Designing a minibinder against a cyanobacterial VapC toxin

The target is a VapC family toxin from Cyanophyceae, the toxic half of a type II toxin-antitoxin system. The site is a largely hydrophobic stretch of helices and loops, bordered by polar side chains.

Target sequence: MKIVPDSNIILALAIPLPYTSVSLAKMQEWQQENTELIVPSLWSYEIVSSLRKGMAIGRISSEQAIAALESILAMGITEIPPTLRLHQLALEWSVRLKQTVAYDAAYLALAESQQAHFWTADRRLVDAANNCGASWVHHIGELQTG

Starting 64-residue minibinder: MKKFSLADFLRLIADWYIENGNIEEALKSIEKALKYFKKNGGSEEDIEAAKAMKEKLEELLKKQ

Modelled complex:
Amino acid sequence: MKIVPDSNIILALAIPLPYTSVSLAKMQEWQQENTELIVPSLWSYEIVSSLRKGMAIGRISSEQAIAALESILAMGITEIPPTLRLHQLALEWSVRLKQTVAYDAAYLALAESQQAHFWTADRRLVDAANNCGASWVHHIGELQTG
Amino acid sequence: MKKFSLADFLRLIADWYIENGNIEEALKSIEKALKYFKKNGGSEEDIEAAKAMKEKLEELLKKQ
Repeated sequence: MKIVPDSNIILALAIPLPYTSVSLAKMQEWQQENTELIVPSLWSYEIVSSLRKGMAIGRISSEQAIAALESILAMGITEIPPTLRLHQLALEWSVRLKQTVAYDAAYLALAESQQAHFWTADRRLVDAANNCGASWVHHIGELQTG
Repeated sequence: MKKFSLADFLRLIADWYIENGNIEEALKSIEKALKYFKKNGGSEEDIEAAKAMKEKLEELLKKQ
């Protein structure tokens, strides 16, 4: 099975966020199941930008940002390069989601094209995508605790 | 999917909390990760790394 993780789910592994514990648990589950993680090429730029934003507001040091980046990239998550078809799908998704930018749409386009499931901490995005019929979009909090 | 060690991430999170003076939060995060590893069959390497970090954090709390 293939999944597409939102960049913030991965960032939460290296920097404490409200959903860090859920992200750690889900990542362990995916690793044990040999789940294939794929991301759009945009993904690594989003990680770098998020780390820079954390630095700018004083939440993390440059050393912490570099260490986080090194550990995240060492995961070896497969980046799928863009194609015209992926960009066309992303434009269609941005319209369906009523968004003025196509960043979330790029993740949905990749997931749909690869028959993968998309996981995110953004409940509004999950609700919007599900209302469009994308039942393969999940909130990270869907984990049942035992 | 490529195999990776959650122990590296546990250390990053704990280091972040320690640098921000939140030793109790660092300990809570490690204890939660140990609970998830026990429940979900974490690797021996991950479990041992988390236990070592927990011991370090407990020592730091004694110095506060």

The binder initially lays its first helix across the site. Its F9 rests on target L13, A14, S71, I72 and M75. On one side, binder F4 meets target M27, Q31 and M75; on the other, binder W16 meets target P16, I60 and Q64. All structures and outcomes here are predictions from a model, with no experiment behind them. Each step applies several mutations to the current lead, the best design so far, and mutation names always refer to the binder.

Step 1 combines L6Q, E19Y and S43P, and is predicted to destabilize the complex strongly. The variant has no reliable pose, so only the old contacts offer clues. Binder L6 lies against target M27 and Q28, E19 hydrogen bonds to target Q64, and S43 has no lasting contact. Making L6 polar could cost hydrophobic packing, but the three changes cannot be separated.

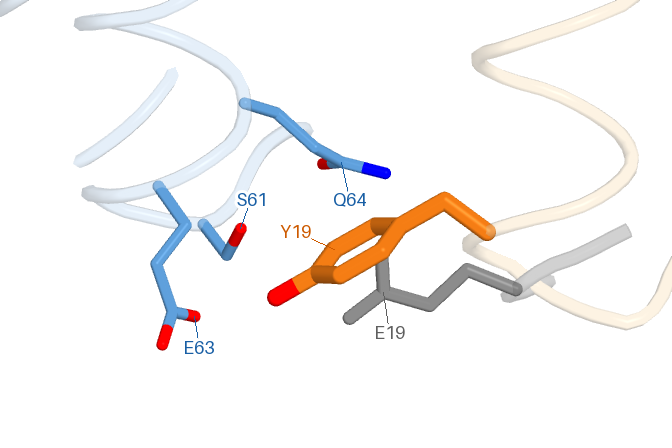
E19Y overlaid on the starting pose near target S61, E63 and Q64, with the old side chain gray, the new one orange and target residues blue. Dashes in these pictures mark polar contacts in a single prediction; some don't hold up in repeat predictions, and the text doesn't count them.

Step 2 tries I13R, Y36D and N40T, and the predicted effect is negative. Again the binder cannot be placed with confidence. Its I13 normally sits among target L13, A14, P16 and T20, a mostly nonpolar setting that probably suits a charged arginine poorly. In the second helix, Y36 gives up a ring that touches target S21 and A25, while N40 has little contact to lose.

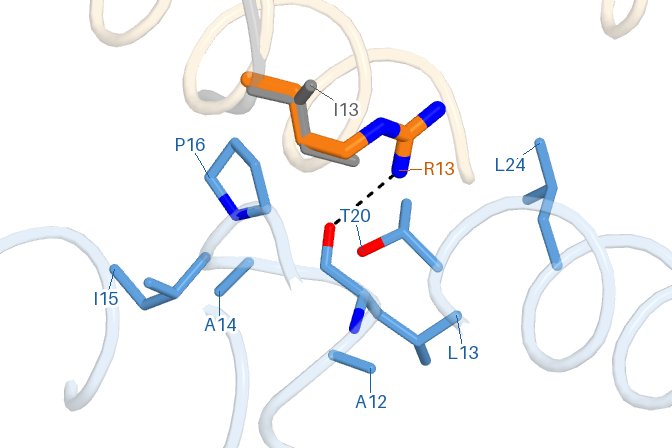
I13R with target L13, A14, P16 and T20.

With F4V, F9Y and N20Q in step 3, the modelled interface deteriorates sharply and no dependable pose emerges. Valine probably cannot span target M27, Q31 and M75 as F4 does, and tyrosine brings a hydroxyl into the greasy surroundings of F9. Either could be costly. Binder N20 only grazes target Q64 at this stage.

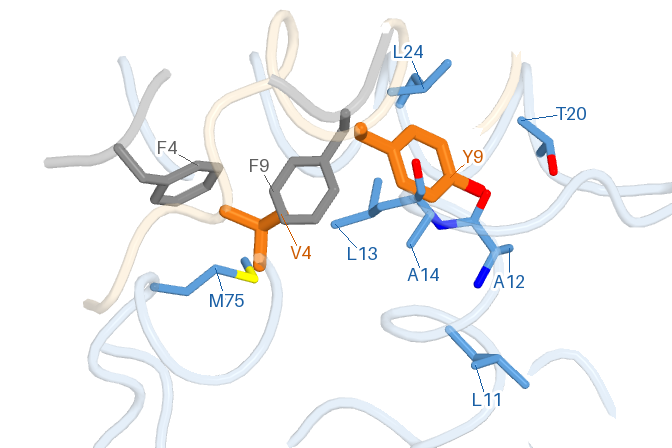
F9Y and F4V overlaid on the starting pose, with target L13, A14, L24 and M75.

Step 4, with W16F, K39E and N40T, is predicted to be neutral. Phenylalanine keeps the packing on target P16, I60 and Q64, but lacks the indole NH and loses the hydrogen bond to the backbone of target R59. This suggests that the aromatic surface matters more than that bond. The other two positions have little or no contact before or after. The starting design remains the current lead.

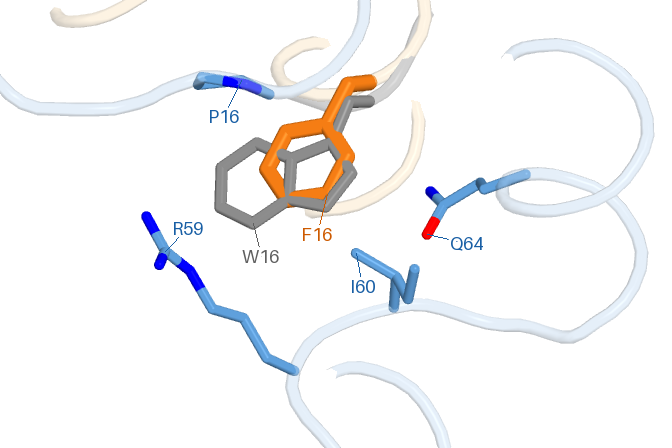
W16F beside target P16, R59, I60 and Q64.

Step 5 brings in D8R, E19Y and N22E, which together are predicted to stabilize the complex. Binder Y19 trades a hydrogen bond to target Q64 for packing across R59, I60, S61 and Q64. Binder E22 forms a salt bridge with target R59, where asparagine made no stable contact, and R8 settles against target S71. Elsewhere, binder F4 gains target L13 and Q28, L6 moves from target M27 to L24, and W16 and Y36 lose target Q64 and S21, respectively.

The broader grip around target R59 is a plausible explanation, though no mutation is isolated. E19Y also appeared in step 1, so that loss probably came from its companions. All three mutations are carried forward.

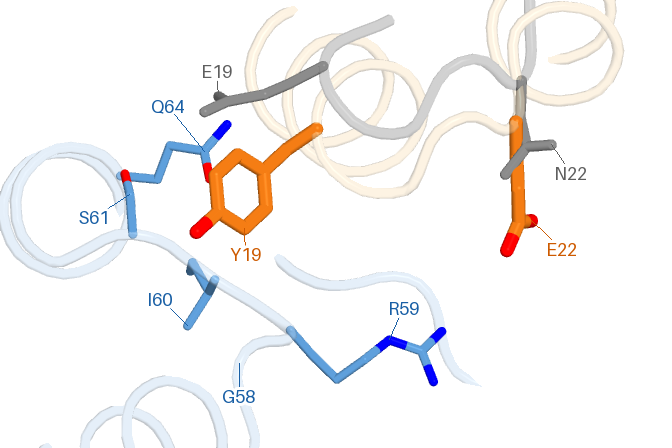
E19Y and N22E with target R59, I60, S61 and Q64.

For step 6 the mutations are F4K, Y19L and E22D, and the set is predicted to be deleterious. The binder shifts, and K4 retains none of the ring's contacts with target L13, M27, Q28, Q31 and M75. Binder L19 merely brushes target Q64, and the shorter D22 makes no salt bridge with target R59. Both ends of the interface appear to loosen at once.

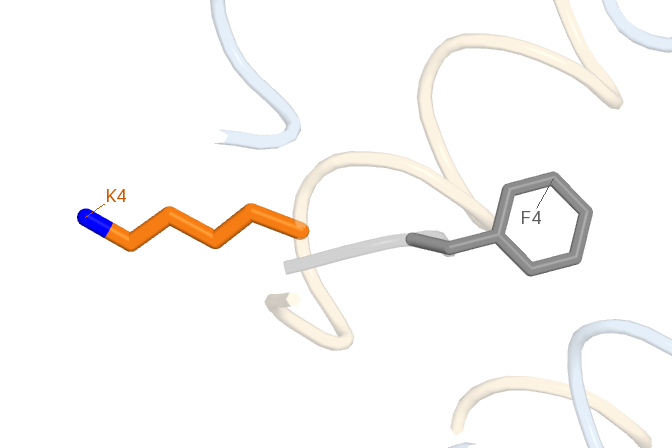
F4K with the earlier binder laid onto the new pose, and no target residue near enough to draw.

Step 7 makes K3R, W16E and Y36A, and the modelled interface deteriorates. The binder lands in a different pose, where R3 leaves target M75 for salt bridges with target D6, E46 and D104. Binder E16 pairs with target R123 and hydrogen bonds to H139, while A36 touches target I57. Replacing the tryptophan that covered target I15, P16, R59 and I60 may undermine the original pose, and the new charge pairs do not appear to compensate.

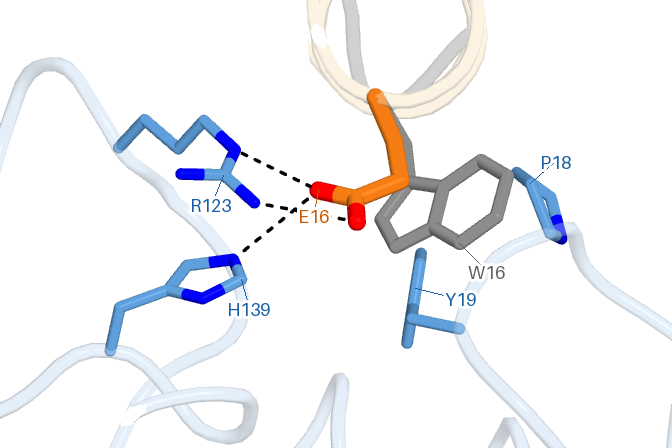
W16E with the earlier binder laid onto the new pose, near target P18, Y19, R123 and H139.

Step 8 tests K3Y, W16R and Y19L. The predicted effect is strongly negative, with no trustworthy pose. Binder K3 starts against target M75, but the likelier trouble is the removal of both aromatic rings beside target R59 and I60. Arginine at 16 would also put a positive charge near target R59. Along with steps 4 and 7, this suggests that position 16 accepts another aromatic more readily than a charge.

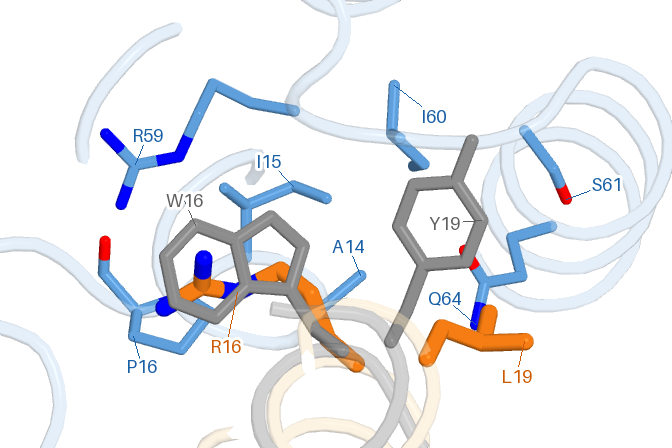
W16R and Y19L overlaid on the lead's pose, with target P16, R59, I60 and Q64.

K2R, I13V and Y17E, in step 9, are predicted to be highly deleterious, and the placement becomes uncertain. Binder K2 has only glancing contact with target Q31 and M75. Valine shortens the side chain resting on target L13 and A14, and glutamate replaces the ring on target P16. Aromatic rings pack well against proline, so thinner cover over this patch could explain the result.

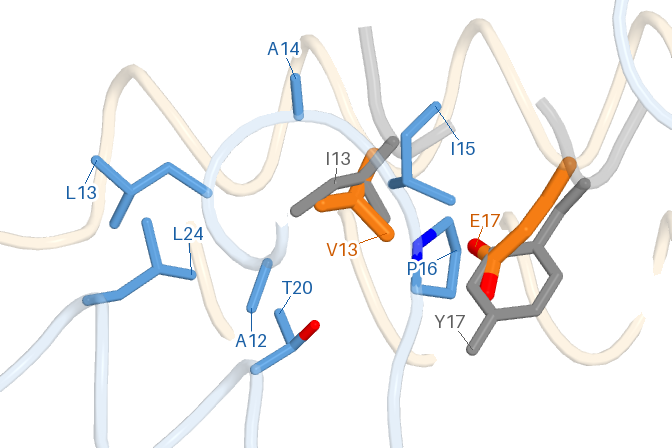
I13V and Y17E overlaid on the lead's pose, with target L13, A14, P16 and T20.

Step 10 introduces K3L, F9S and E22L, and the modelled interface deteriorates badly. Serine at 9 keeps only target L13, abandoning A14, S71, I72 and M75. Binder L22 cannot form the salt bridge, and L3 hardly reaches target M75. Even the unchanged F4 loses some packing and its backbone hydrogen bond to target Q31. A gap left by the F9 ring is the most likely cause.

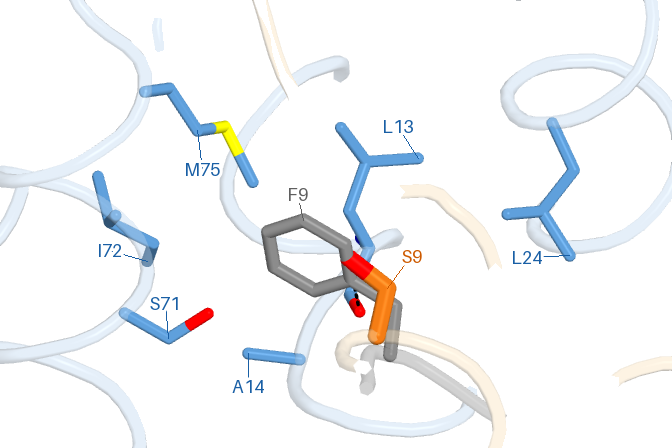
F9S among target L13, A14, S71, I72 and M75.

In step 11, L10K, Y17F and N20M are predicted to destabilize the complex severely, leaving no credible pose. In the current lead, binder N20 hydrogen bonds to both the backbone and side chain of target R59, which methionine's side chain is ill equipped to do. L10 has little contact with target L24, but lysine there might disturb the binder's own core. Y17F keeps a ring for target P16 and looks the mildest change.

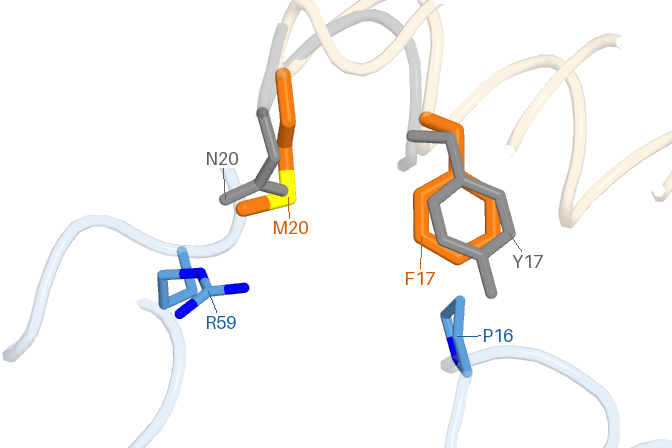
N20M and Y17F overlaid on the lead's pose, with target P16 and R59.

Step 12 pairs K2I with Y36D and K39E, and the combination is predicted to be beneficial. Where lysine only skimmed the surface, binder I2 packs against target M27, Q31, L37 and I77, a mostly hydrophobic group that suits a branched aliphatic side chain. Next door, binder K3 gains a backbone-to-backbone hydrogen bond with target M75. Binder D36 largely loses contact with target Q28, and position 39 stays off the interface.

K2I is thus the probable contributor, although it is never tested alone. The presence of Y36D here also points toward I13R as the problem in step 2. All three mutations join the current lead.

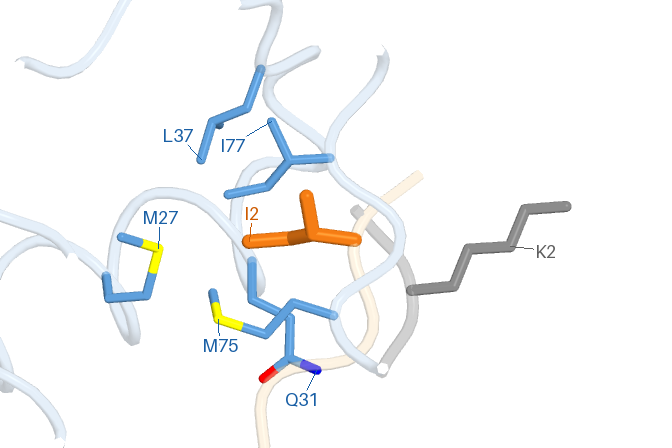
K2I with target M27, Q31, L37, M75 and I77.

Step 13 applies K3I, L6T and R8N, with a large negative predicted effect. The binder adopts another pose, in which I3 touches target N34 and no longer bonds to the M75 backbone. Binder T6 exchanges packing on target L24 and Q28 for a hydrogen bond to Q31, and N8 bonds to the backbone of target A74. As in step 1, a polar residue at 6 accompanies a large loss, hinting that leucine helps hold the binder in place.

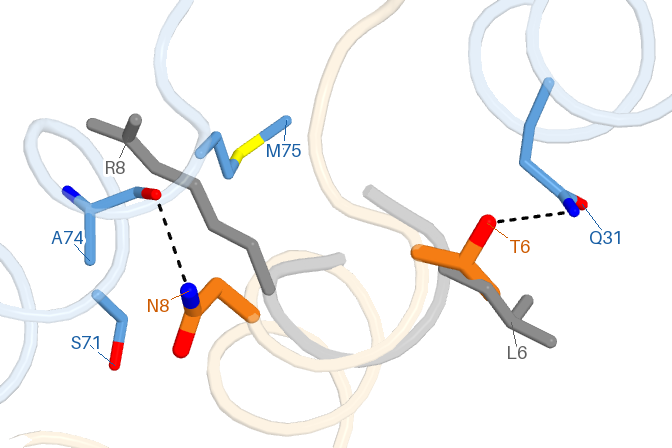
R8N and L6T with the earlier binder laid onto the new pose, near target Q31, S71, A74 and M75.

Step 14 consists of R8S, Y17M and N20M, and is predicted to be very deleterious. No pose is well supported. Binder R8 only grazes target S71 and A74, so its contacts explain little. The loss of the ring on target P16 and of the hydrogen bonds to target R59 is more suggestive, especially since N20M also featured in step 11.

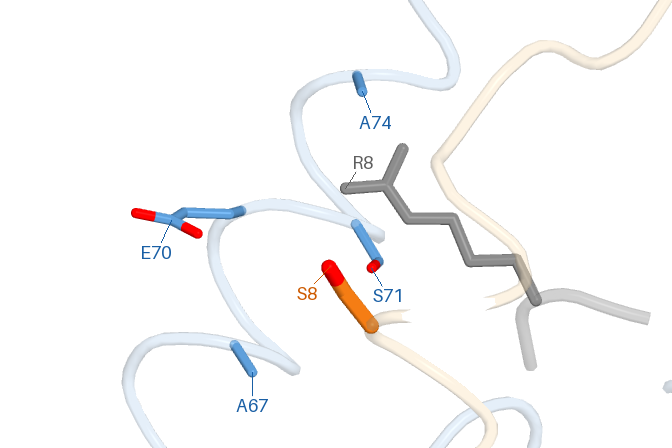
R8S overlaid on the lead's pose, with target A67, E70, S71 and A74.

The mutations in step 15 are I2R, F4Y and Y19F, and the modelled interface deteriorates markedly. The pose slips, with binder R2 leaving the hydrophobic patch to brush target T78. Binder Y4 hydrogen bonds to target Q31 and packs on L37 and M75, but loses L13, L24, M27 and Q28. Binder F19 holds no steady contact, which may reflect the shift more than the missing hydroxyl.

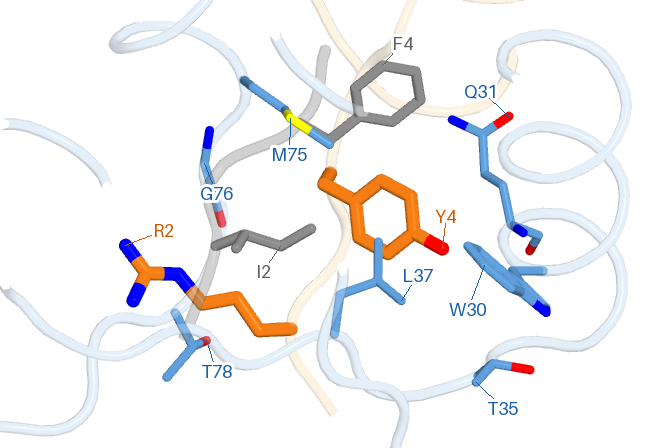
F4Y and I2R with the earlier binder laid onto the new pose, near target Q31, L37, M75 and T78.

Step 16 substitutes I2P, F4H and L12M, which are predicted to destabilize the complex substantially. Proline at 2 touches target M75 and bonds to Q31 through its backbone, but gives up isoleucine's packing. The more polar H4 makes no lasting contact, and the backbone bond from binder K3 to target M75 disappears. Binder M12 shifts from target A67 and A68 to A14, A68 and S71, so the damage probably lies near the N-terminus.

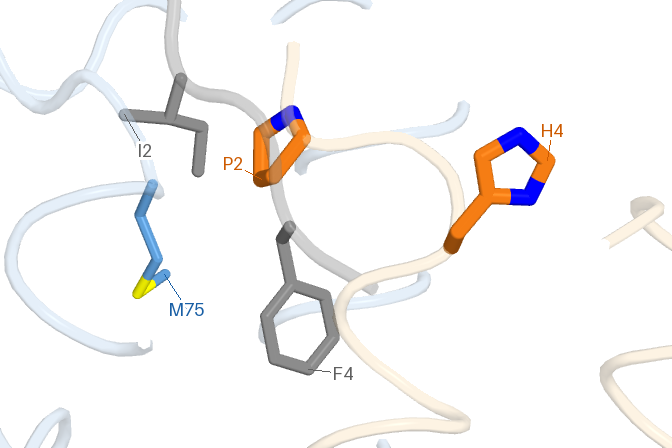
F4H and I2P with the earlier binder laid onto the new pose, beside target M75.

Step 17 uses I2T, F9L and I13V, and the predicted effect is heavily negative. Binder L9 reaches the same target residues as phenylalanine, so its contacts do not explain the loss. However, T2 leaves the patch around target L37 and I77, and V13 only skims target L13 and L24. The pose shifts, drawing binder F4 away from target L13 and L24 toward W30 and L37. Smaller side chains seem to fill this surface less well.

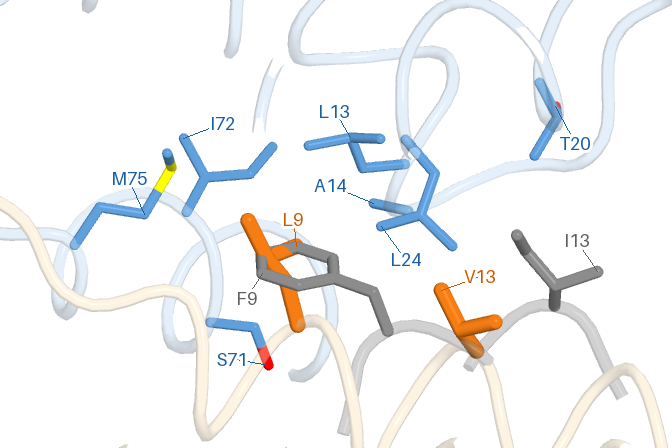
F9L and I13V with target L13, A14, L24, I72 and M75.

The best design overall comes from step 12 and carries K2I, D8R, E19Y, N22E, Y36D and K39E. Its modelled interface is confident and greatly improved over the start.

Final sequence: MIKFSLARFLRLIADWYIYNGEIEEALKSIEKALKDFKENGGSEEDIEAAKAMKEKLEELLKKQ

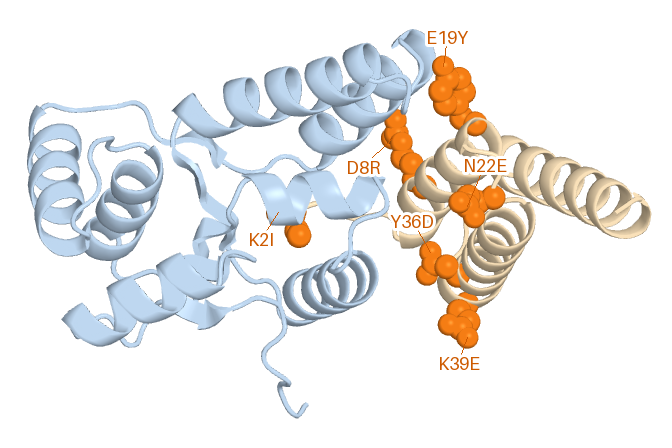
The final complex, with the target pale blue, the binder pale orange and the side chains that differ from the start as orange spheres.

For this target, the predictions favor a continuous hydrophobic face, bearing in mind that every mutation was tried in company. At the binder's N-terminus, that means isoleucine at 2 against target M27, L37 and I77, phenylalanine at 4 over target L13, L24, M27 and M75, and leucine at 6 on target L24. Backbone hydrogen bonds to target Q31 and M75 help secure this segment. In the middle, they favor phenylalanine at 9 and isoleucine at 13 over target L13 and A14.

At the far end, the models prefer aromatics at binder 16, 17 and 19 along target P16 and R59 to Q64, with asparagine at 20 hydrogen bonding to target R59. The E22 salt bridge is less certain, as it is not among the final contacts, and binder 36 and 39 tolerate acidic residues. The changes to avoid are charged, polar or smaller side chains at the hydrophobic anchors, since new polar contacts do not make up for lost packing in these predictions.